# A minibinder against an Evansella DUF4305 protein

The starting design is a 94-residue minibinder that lays two helices against a helical, largely hydrophobic face of its target, a DUF4305 domain-containing protein from Evansella. All structures and effects on binding here come from computation, not experiment.

Target sequence: MKNNSARFFGYFYFFIATAFVYFAIQQHNRSEGWDIWTLLLIALAAIDYMISFRYFGAANKERRKKQ

Starting design: SPEEKEKLVIKIAKLLGILQILTLIILGKLKPGQEPESVLKFLIKAVIVKSTAKDVLSNPEDFSEEEMEELIEKLIEAIKEAKEVIKEVEELNN

Modelled complex:
Amino acid sequence: MKNNSARFFGYFYFFIATAFVYFAIQQHNRSEGWDIWTLLLIALAAIDYMISFRYFGAANKERRKKQ
Amino acid sequence: SPEEKEKLVIKIAKLLGILQILTLIILGKLKPGQEPESVLKFLIKAVIVKSTAKDVLSNPEDFSEEEMEELIEKLIEAIKEAKEVIKEVEELNN
Repeated sequence: MKNNSARFFGYFYFFIATAFVYFAIQQHNRSEGWDIWTLLLIALAAIDYMISFRYFGAANKERRKKQ
Repeated sequence: SPEEKEKLVIKIAKLLGILQILTLIILGKLKPGQEPESVLKFLIKAVIVKSTAKDVLSNPEDFSEEEMEELIEKLIEAIKEAKEVIKEVEELNN
């Protein structure tokens, strides 16, 4: 049941987080500073990267403790 | 029950994913330089809801089934709001 789902969510959120970084960079370049829009986009990206890492960690367990 | 919590966690992850996609659609539909207040307000709410969802997905054992169900309701509300914001952005660009 949880076999491939953790890896899928890891990739999904990593891609989504990268998209938010793209938007954050564009906004930062346009505003030439750290405006509220840039900060919100960075926060969204950070949240999604943290989720991605946790799912990748769960998928990457190699110790024999799951049984 | 552990089985019910697992179902709730999966549902939260799916709803959060939908909210993420809708948020990216909003940002993609904005023209360069557009900064409508409705999108800003939505992004602030989205950060809050997504942060709560991240906490639950990271440590589901720390949350009750009731807390998870409340989060699901907030995610559904945020998704409905995102759809409304998409329509507002489309009106701006038509």

The binder's first helix runs along the target's aromatic residues, from Phe9 and Tyr13 to Phe20 and Phe23. In the following loop, binder Glu35 reaches target Gln27, Arg30 and Trp37. The second helix covers the target from Ile36 to Ile51. Each step makes one or two swaps in the baseline, the best design so far.

## The first helix and the loop

Basically, L27M with L30A pushes predicted binding downward. Binder Leu27 nestles against target Phe20, Phe23 and Leu41, while Leu30 only grazes target Trp37. Disturbing that hydrophobic cluster may be the cost, but the variant has no reliable pose to inspect. The baseline stays.

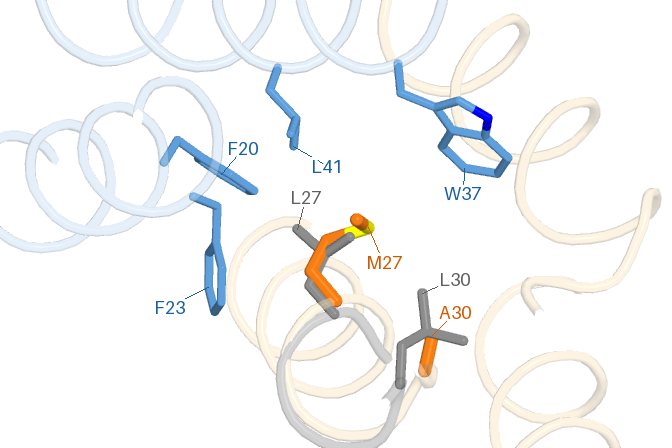
L27M and L30A near target Phe20, Phe23, Trp37 and Leu41, with old side chains gray, new ones orange and target residues blue. Each close-up shows one of several predicted models, with close polar atoms joined by dashes; some don't hold up in repeat predictions, and the text doesn't count them.

Next come L16M and T23R. This binder is predicted to bind more weakly than the baseline and is dropped. Binder Leu16 and Thr23 rest on target Tyr13 and Phe20, respectively. A long, charged arginine may suit that greasy surface poorly, though the new complex is too uncertain to tell.

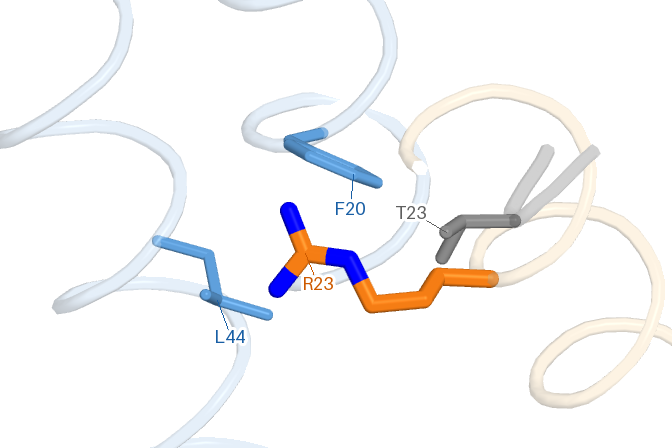
T23R beside target Phe20 and Leu44.

What E6Y with E35D does, basically, is reduce modelled binding, so neither is kept. Binder Glu6 hardly reaches target Met1, whereas Glu35 hydrogen-bonds to target Gln27 and forms a salt bridge with Arg30. Aspartate has less reach, but the variant cannot be placed confidently and either swap could be responsible.

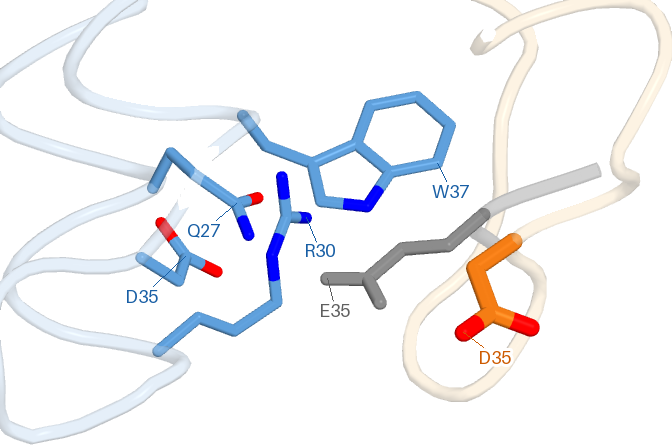
E35D among target Gln27, Arg30, Asp35 and Trp37.

## The rim and the aromatic patches

The short version for S51A: likely no change in predicted binding. Serine and alanine both just brush target Ile47, so the hydroxyl seems to add little in this design. The baseline keeps its serine.

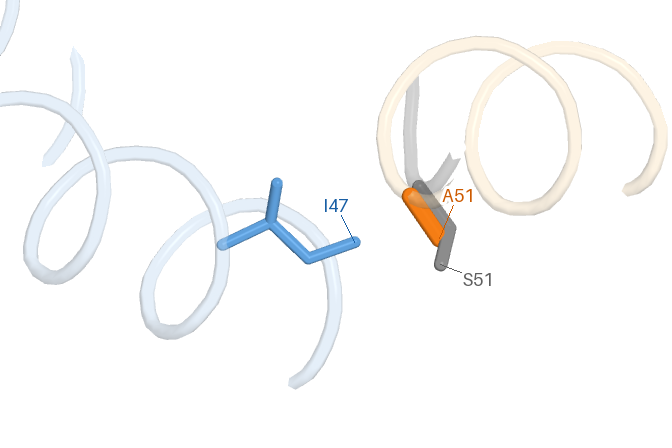
S51A next to target Ile47.

The thing to know about A13R is that it leaves the computed strength of the interaction about where it is. Arginine keeps alanine's contact with target Phe9 and adds Tyr55. However, the backbone hydrogen bonds from binder positions 13 and 17 to target Tyr13 disappear, as does the salt bridge to target Arg30. Gains and losses may cancel, and the swap is not adopted.

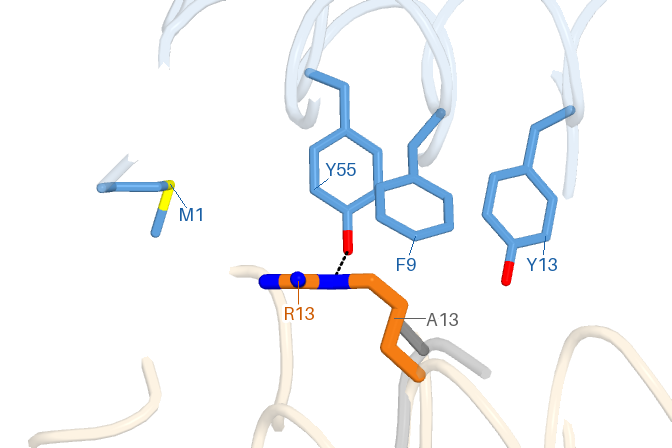
A13R with target Met1, Phe9, Tyr13 and Tyr55.

Against the baseline, G33F with S51P likely loses on predicted binding and is set aside. Binder Gly33 and Ser51 only skim target Arg30 and Ile47, and no trustworthy pose emerges after the swaps. The trouble could be in the backbone, since proline disrupts helices and replacing glycine restricts a loop.

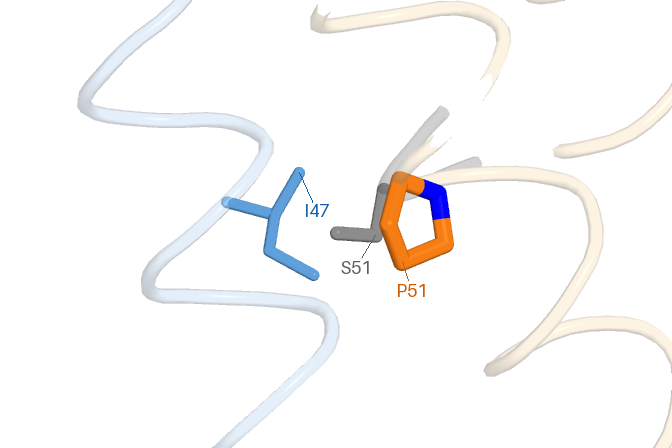
S51P next to target Ile47.

Basically, L27F with L57F sends expected binding down, and both leucines stay. A ring at binder position 27 might crowd target Phe20, Phe23 and Leu41, while Leu57 has only a glancing contact with target Tyr55. Without a dependable model of the variant, crowding remains a guess.

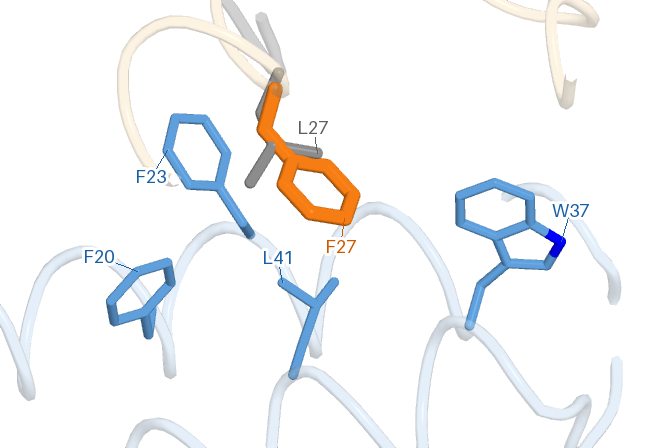
L27F among target Phe20, Phe23, Trp37 and Leu41.

With G28W, the binder is predicted to bind about as strongly as the baseline. For all its bulk, tryptophan makes as little contact with target Phe23 as glycine does. Hydrogen bonds appear from binder Glu35 to target Trp37 and from binder Lys50 to the backbone of target Leu44, but bring no clear benefit. Glycine stays.

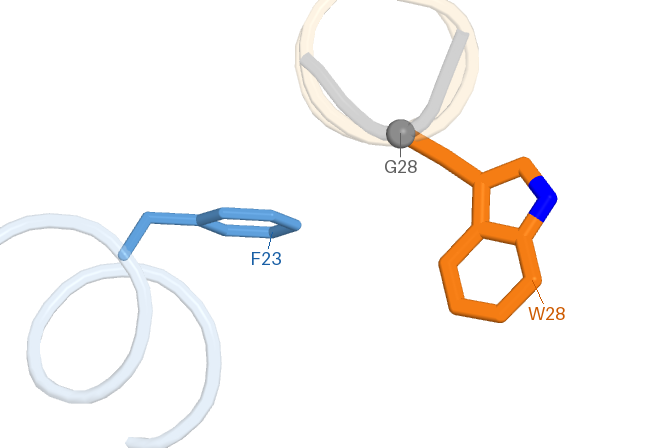
G28W beside target Phe23.

## The loop against target Trp37

What E35T with A46V does, basically, is leave predicted binding as it is. Threonine still leans on target Trp37 but gives up Gln27 and Arg30. Valine sits more fully on target Leu44 than alanine does, and binder Lys50 gains a hydrogen bond to that leucine's backbone. These changes may offset each other, or each may matter little. Neither swap is carried forward.

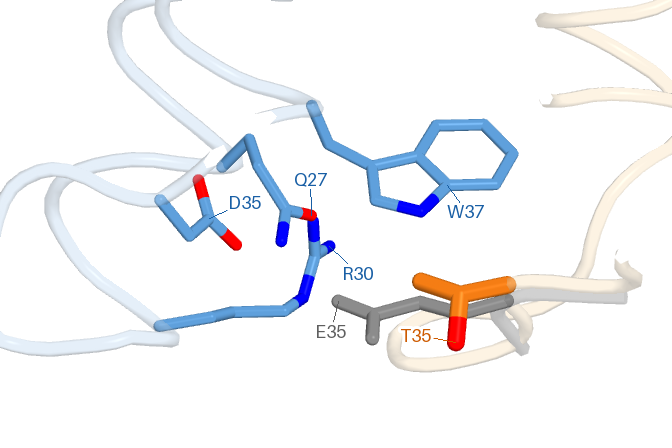
E35T among target Gln27, Arg30, Asp35 and Trp37.

The short version for E35V: likely worse binding, by the calculation, so the baseline holds. Valine cannot replace glutamate's polar contacts with target Gln27 and Arg30, and its placement is unresolved. The similarly shaped threonine is tolerated, which hints that polarity matters here, although that step also includes A46V.

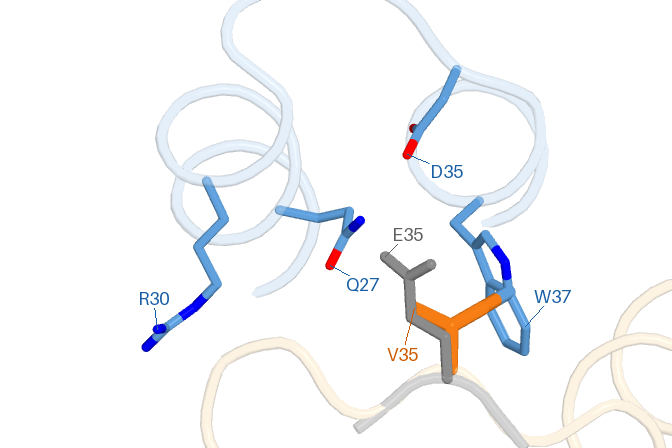
E35V with target Gln27, Arg30, Asp35 and Trp37.

## Beside target Tyr13

The thing to know about L16N is that it greatly strengthens the predicted interaction with the target. Leucine simply lies against target Tyr13, whereas asparagine hydrogen-bonds to it. Tyrosine offers a hydroxyl as well as a ring, so a compact amide plausibly positions the helix more precisely. Elsewhere, binder Glu6 gains a salt bridge to target Lys2, binder Leu57 settles onto target Ile51, and the salt bridge to target Arg30 is lost. This design becomes the baseline.

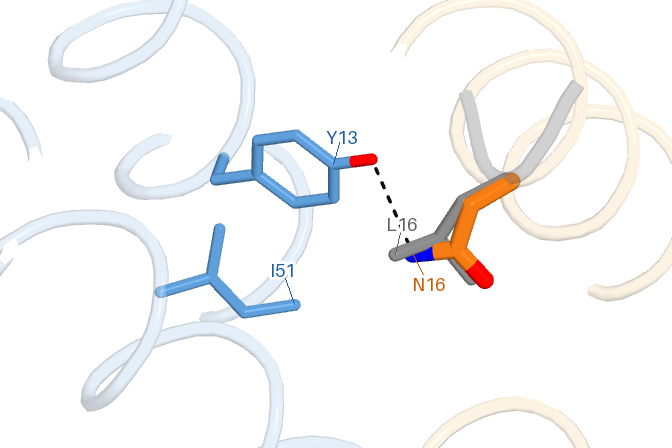
L16N beside target Tyr13 and Ile51.

## The loop and the second helix

Against this baseline, E35I with L57I is expected to lose on binding. Isoleucine at binder position 35 keeps target Trp37 but forfeits the hydrogen bond to Gln27. The other isoleucine touches target Tyr55 as well as Ile51, and binder Leu30 moves onto target Trp37. The extra hydrophobic contact apparently does not pay, and the pair is dropped.

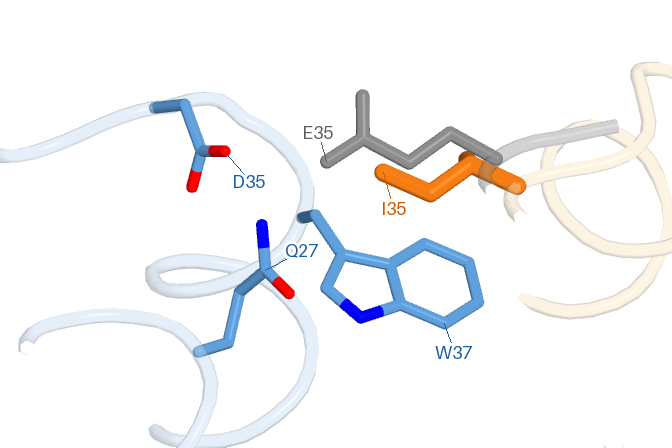
E35I near target Gln27, Asp35 and Trp37.

Basically, S51A, now made with binder Asn16 present, pushes computed binding downward. Either side chain scarcely meets target Ile47, so local contacts do not explain it, though the distant salt bridge from binder Glu6 to target Lys2 disappears. Serine stays. A swap that is neutral in one design can cost something in another.

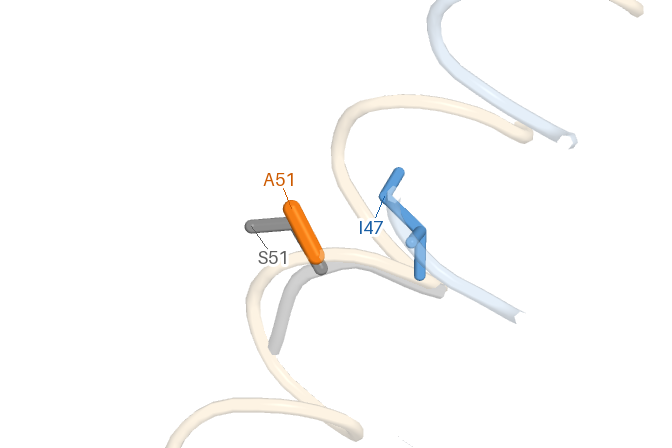
S51A beside target Ile47.

Next is V47I. This binder is predicted to bind far more weakly than the baseline. Valine fits against target Ala43 and Leu44. Isoleucine keeps Leu44 but trades Ala43 for target Leu40, which binder Leu43 now also contacts. The spot over the small alanine may have no room for an extra carbon, and valine is retained.

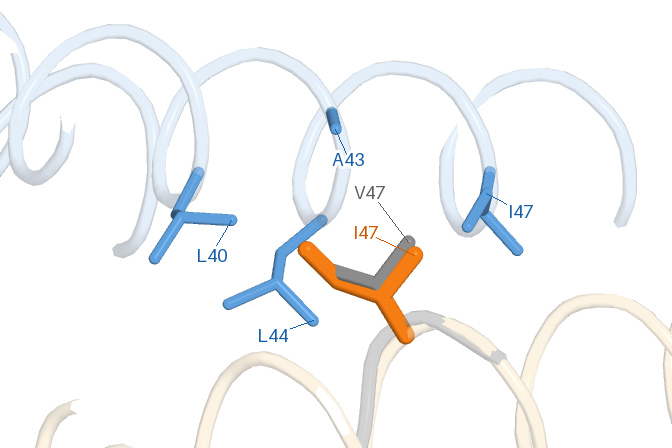
V47I among target Leu40, Ala43, Leu44 and Ile47.

What E35D does on its own is sharply reduce modelled binding, so glutamate stays. The shorter acid still rests on target Trp37 but loses the hydrogen bond to Gln27, and binder Glu6 parts from target Lys2. Those losses may contribute, but the acid also escapes the like charge of target Asp35, so the contacts do not fully explain so large a drop.

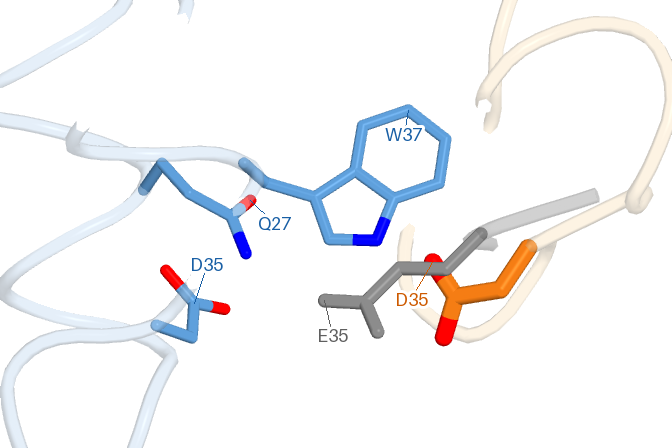
E35D near target Gln27, Asp35 and Trp37.

## Around target Tyr13 and Asp48

The short version for Q20K with S58W: much worse predicted binding, and the baseline stands. Binder Gln20 lies against target Tyr13 and Ile16 and hydrogen-bonds to Asp48, while binder Ser58 contacts target Arg54 and makes a backbone hydrogen bond to it. Lysine could in principle pair with the aspartate, but no convincing pose results. Either larger side chain might fit poorly.

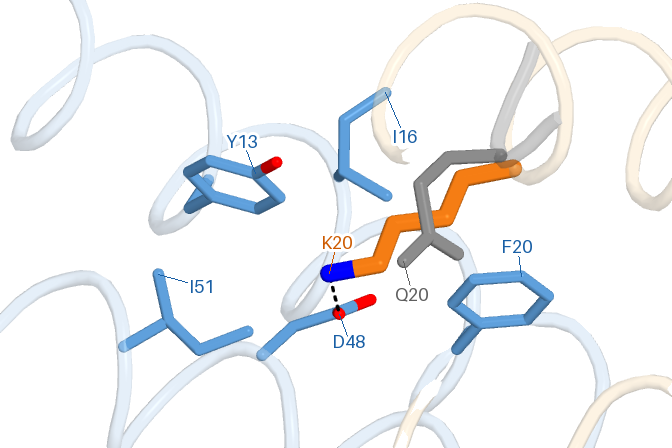
Q20K among target Tyr13, Ile16, Phe20, Asp48 and Ile51.

Against the baseline, N16V with A46W loses heavily on predicted binding and is discarded. Valine cannot make asparagine's hydrogen bond to target Tyr13, and tryptophan puts a large ring where alanine just skims target Leu44. Both are plausible causes, but the bound arrangement is uncertain.

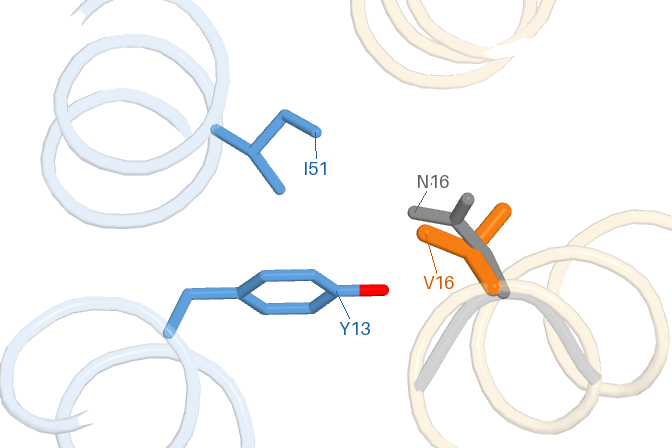
N16V beside target Tyr13 and Ile51.

Against the same baseline, Q20D with E35N is predicted to win on binding by a wide margin, and both swaps are kept. Binder Asp20 lies on target Ile16 and Phe20, giving up glutamine's contact with Tyr13 and its hydrogen bond to Asp48, which is now a nearby like charge. Binder Asn35 keeps target Trp37, loses Gln27 and removes a negative charge near target Asp35. Binder Leu43 also gains contact with target Leu40. Closer seating of the helices or a neutral, polar loop might help, but the contacts do not readily explain the gain, and neither swap can take the credit alone.

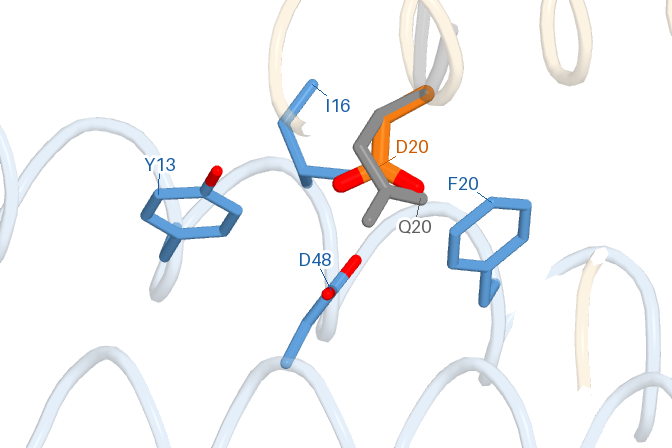
Q20D among target Tyr13, Ile16, Phe20 and Asp48.

## What the target wants

The best design carries L16N, Q20D and E35N. It is predicted to bind far better than the start, with a confidently modelled interface.

Final design: SPEEKEKLVIKIAKLNGILDILTLIILGKLKPGQNPESVLKFLIKAVIVKSTAKDVLSNPEDFSEEEMEELIEKLIEAIKEAKEVIKEVEELNN

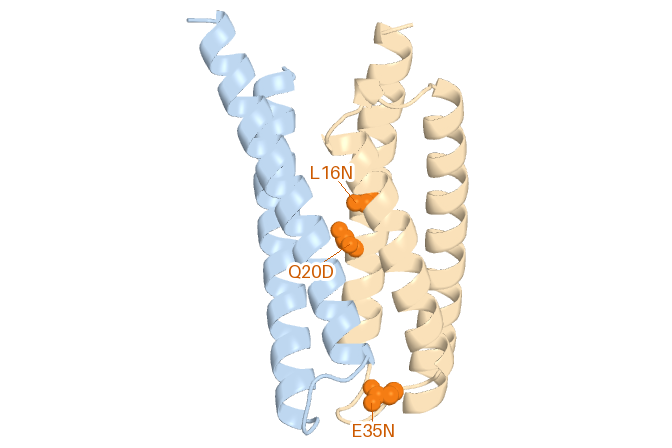
The final complex, with the target pale blue, the binder pale orange and the side chains changed from the start as orange spheres.

The predictions favor a mostly aliphatic binding face. On the first helix, binder Ile21, Leu24 and Leu27 cover target Phe12, Ile16, Phe20 and Phe23. On the second, binder Val39, Leu40 and Leu43 gather around target Trp37, and Val47 fits over target Ala43 and Leu44. Binder Lys50 and Lys54 lay their long side chains on target Ile47, and in the final model Lys50 forms a salt bridge with target Asp48.

They also favor hydrogen bonds to target Tyr13, from the backbone at binder Ala13 and Gly17 and from asparagine at position 16, the one gain traced to a single swap. Aspartate at binder position 20 and asparagine at 35 are supported only as a pair.

The predictions argue against isoleucine at binder position 47, valine or aspartate at 35, and alanine at 51 once Asn16 is present. Replacing binder Leu27, putting proline in the second helix and adding bulky side chains at 20, 23, 46 or 58 also look unfavorable, though that evidence comes from paired swaps.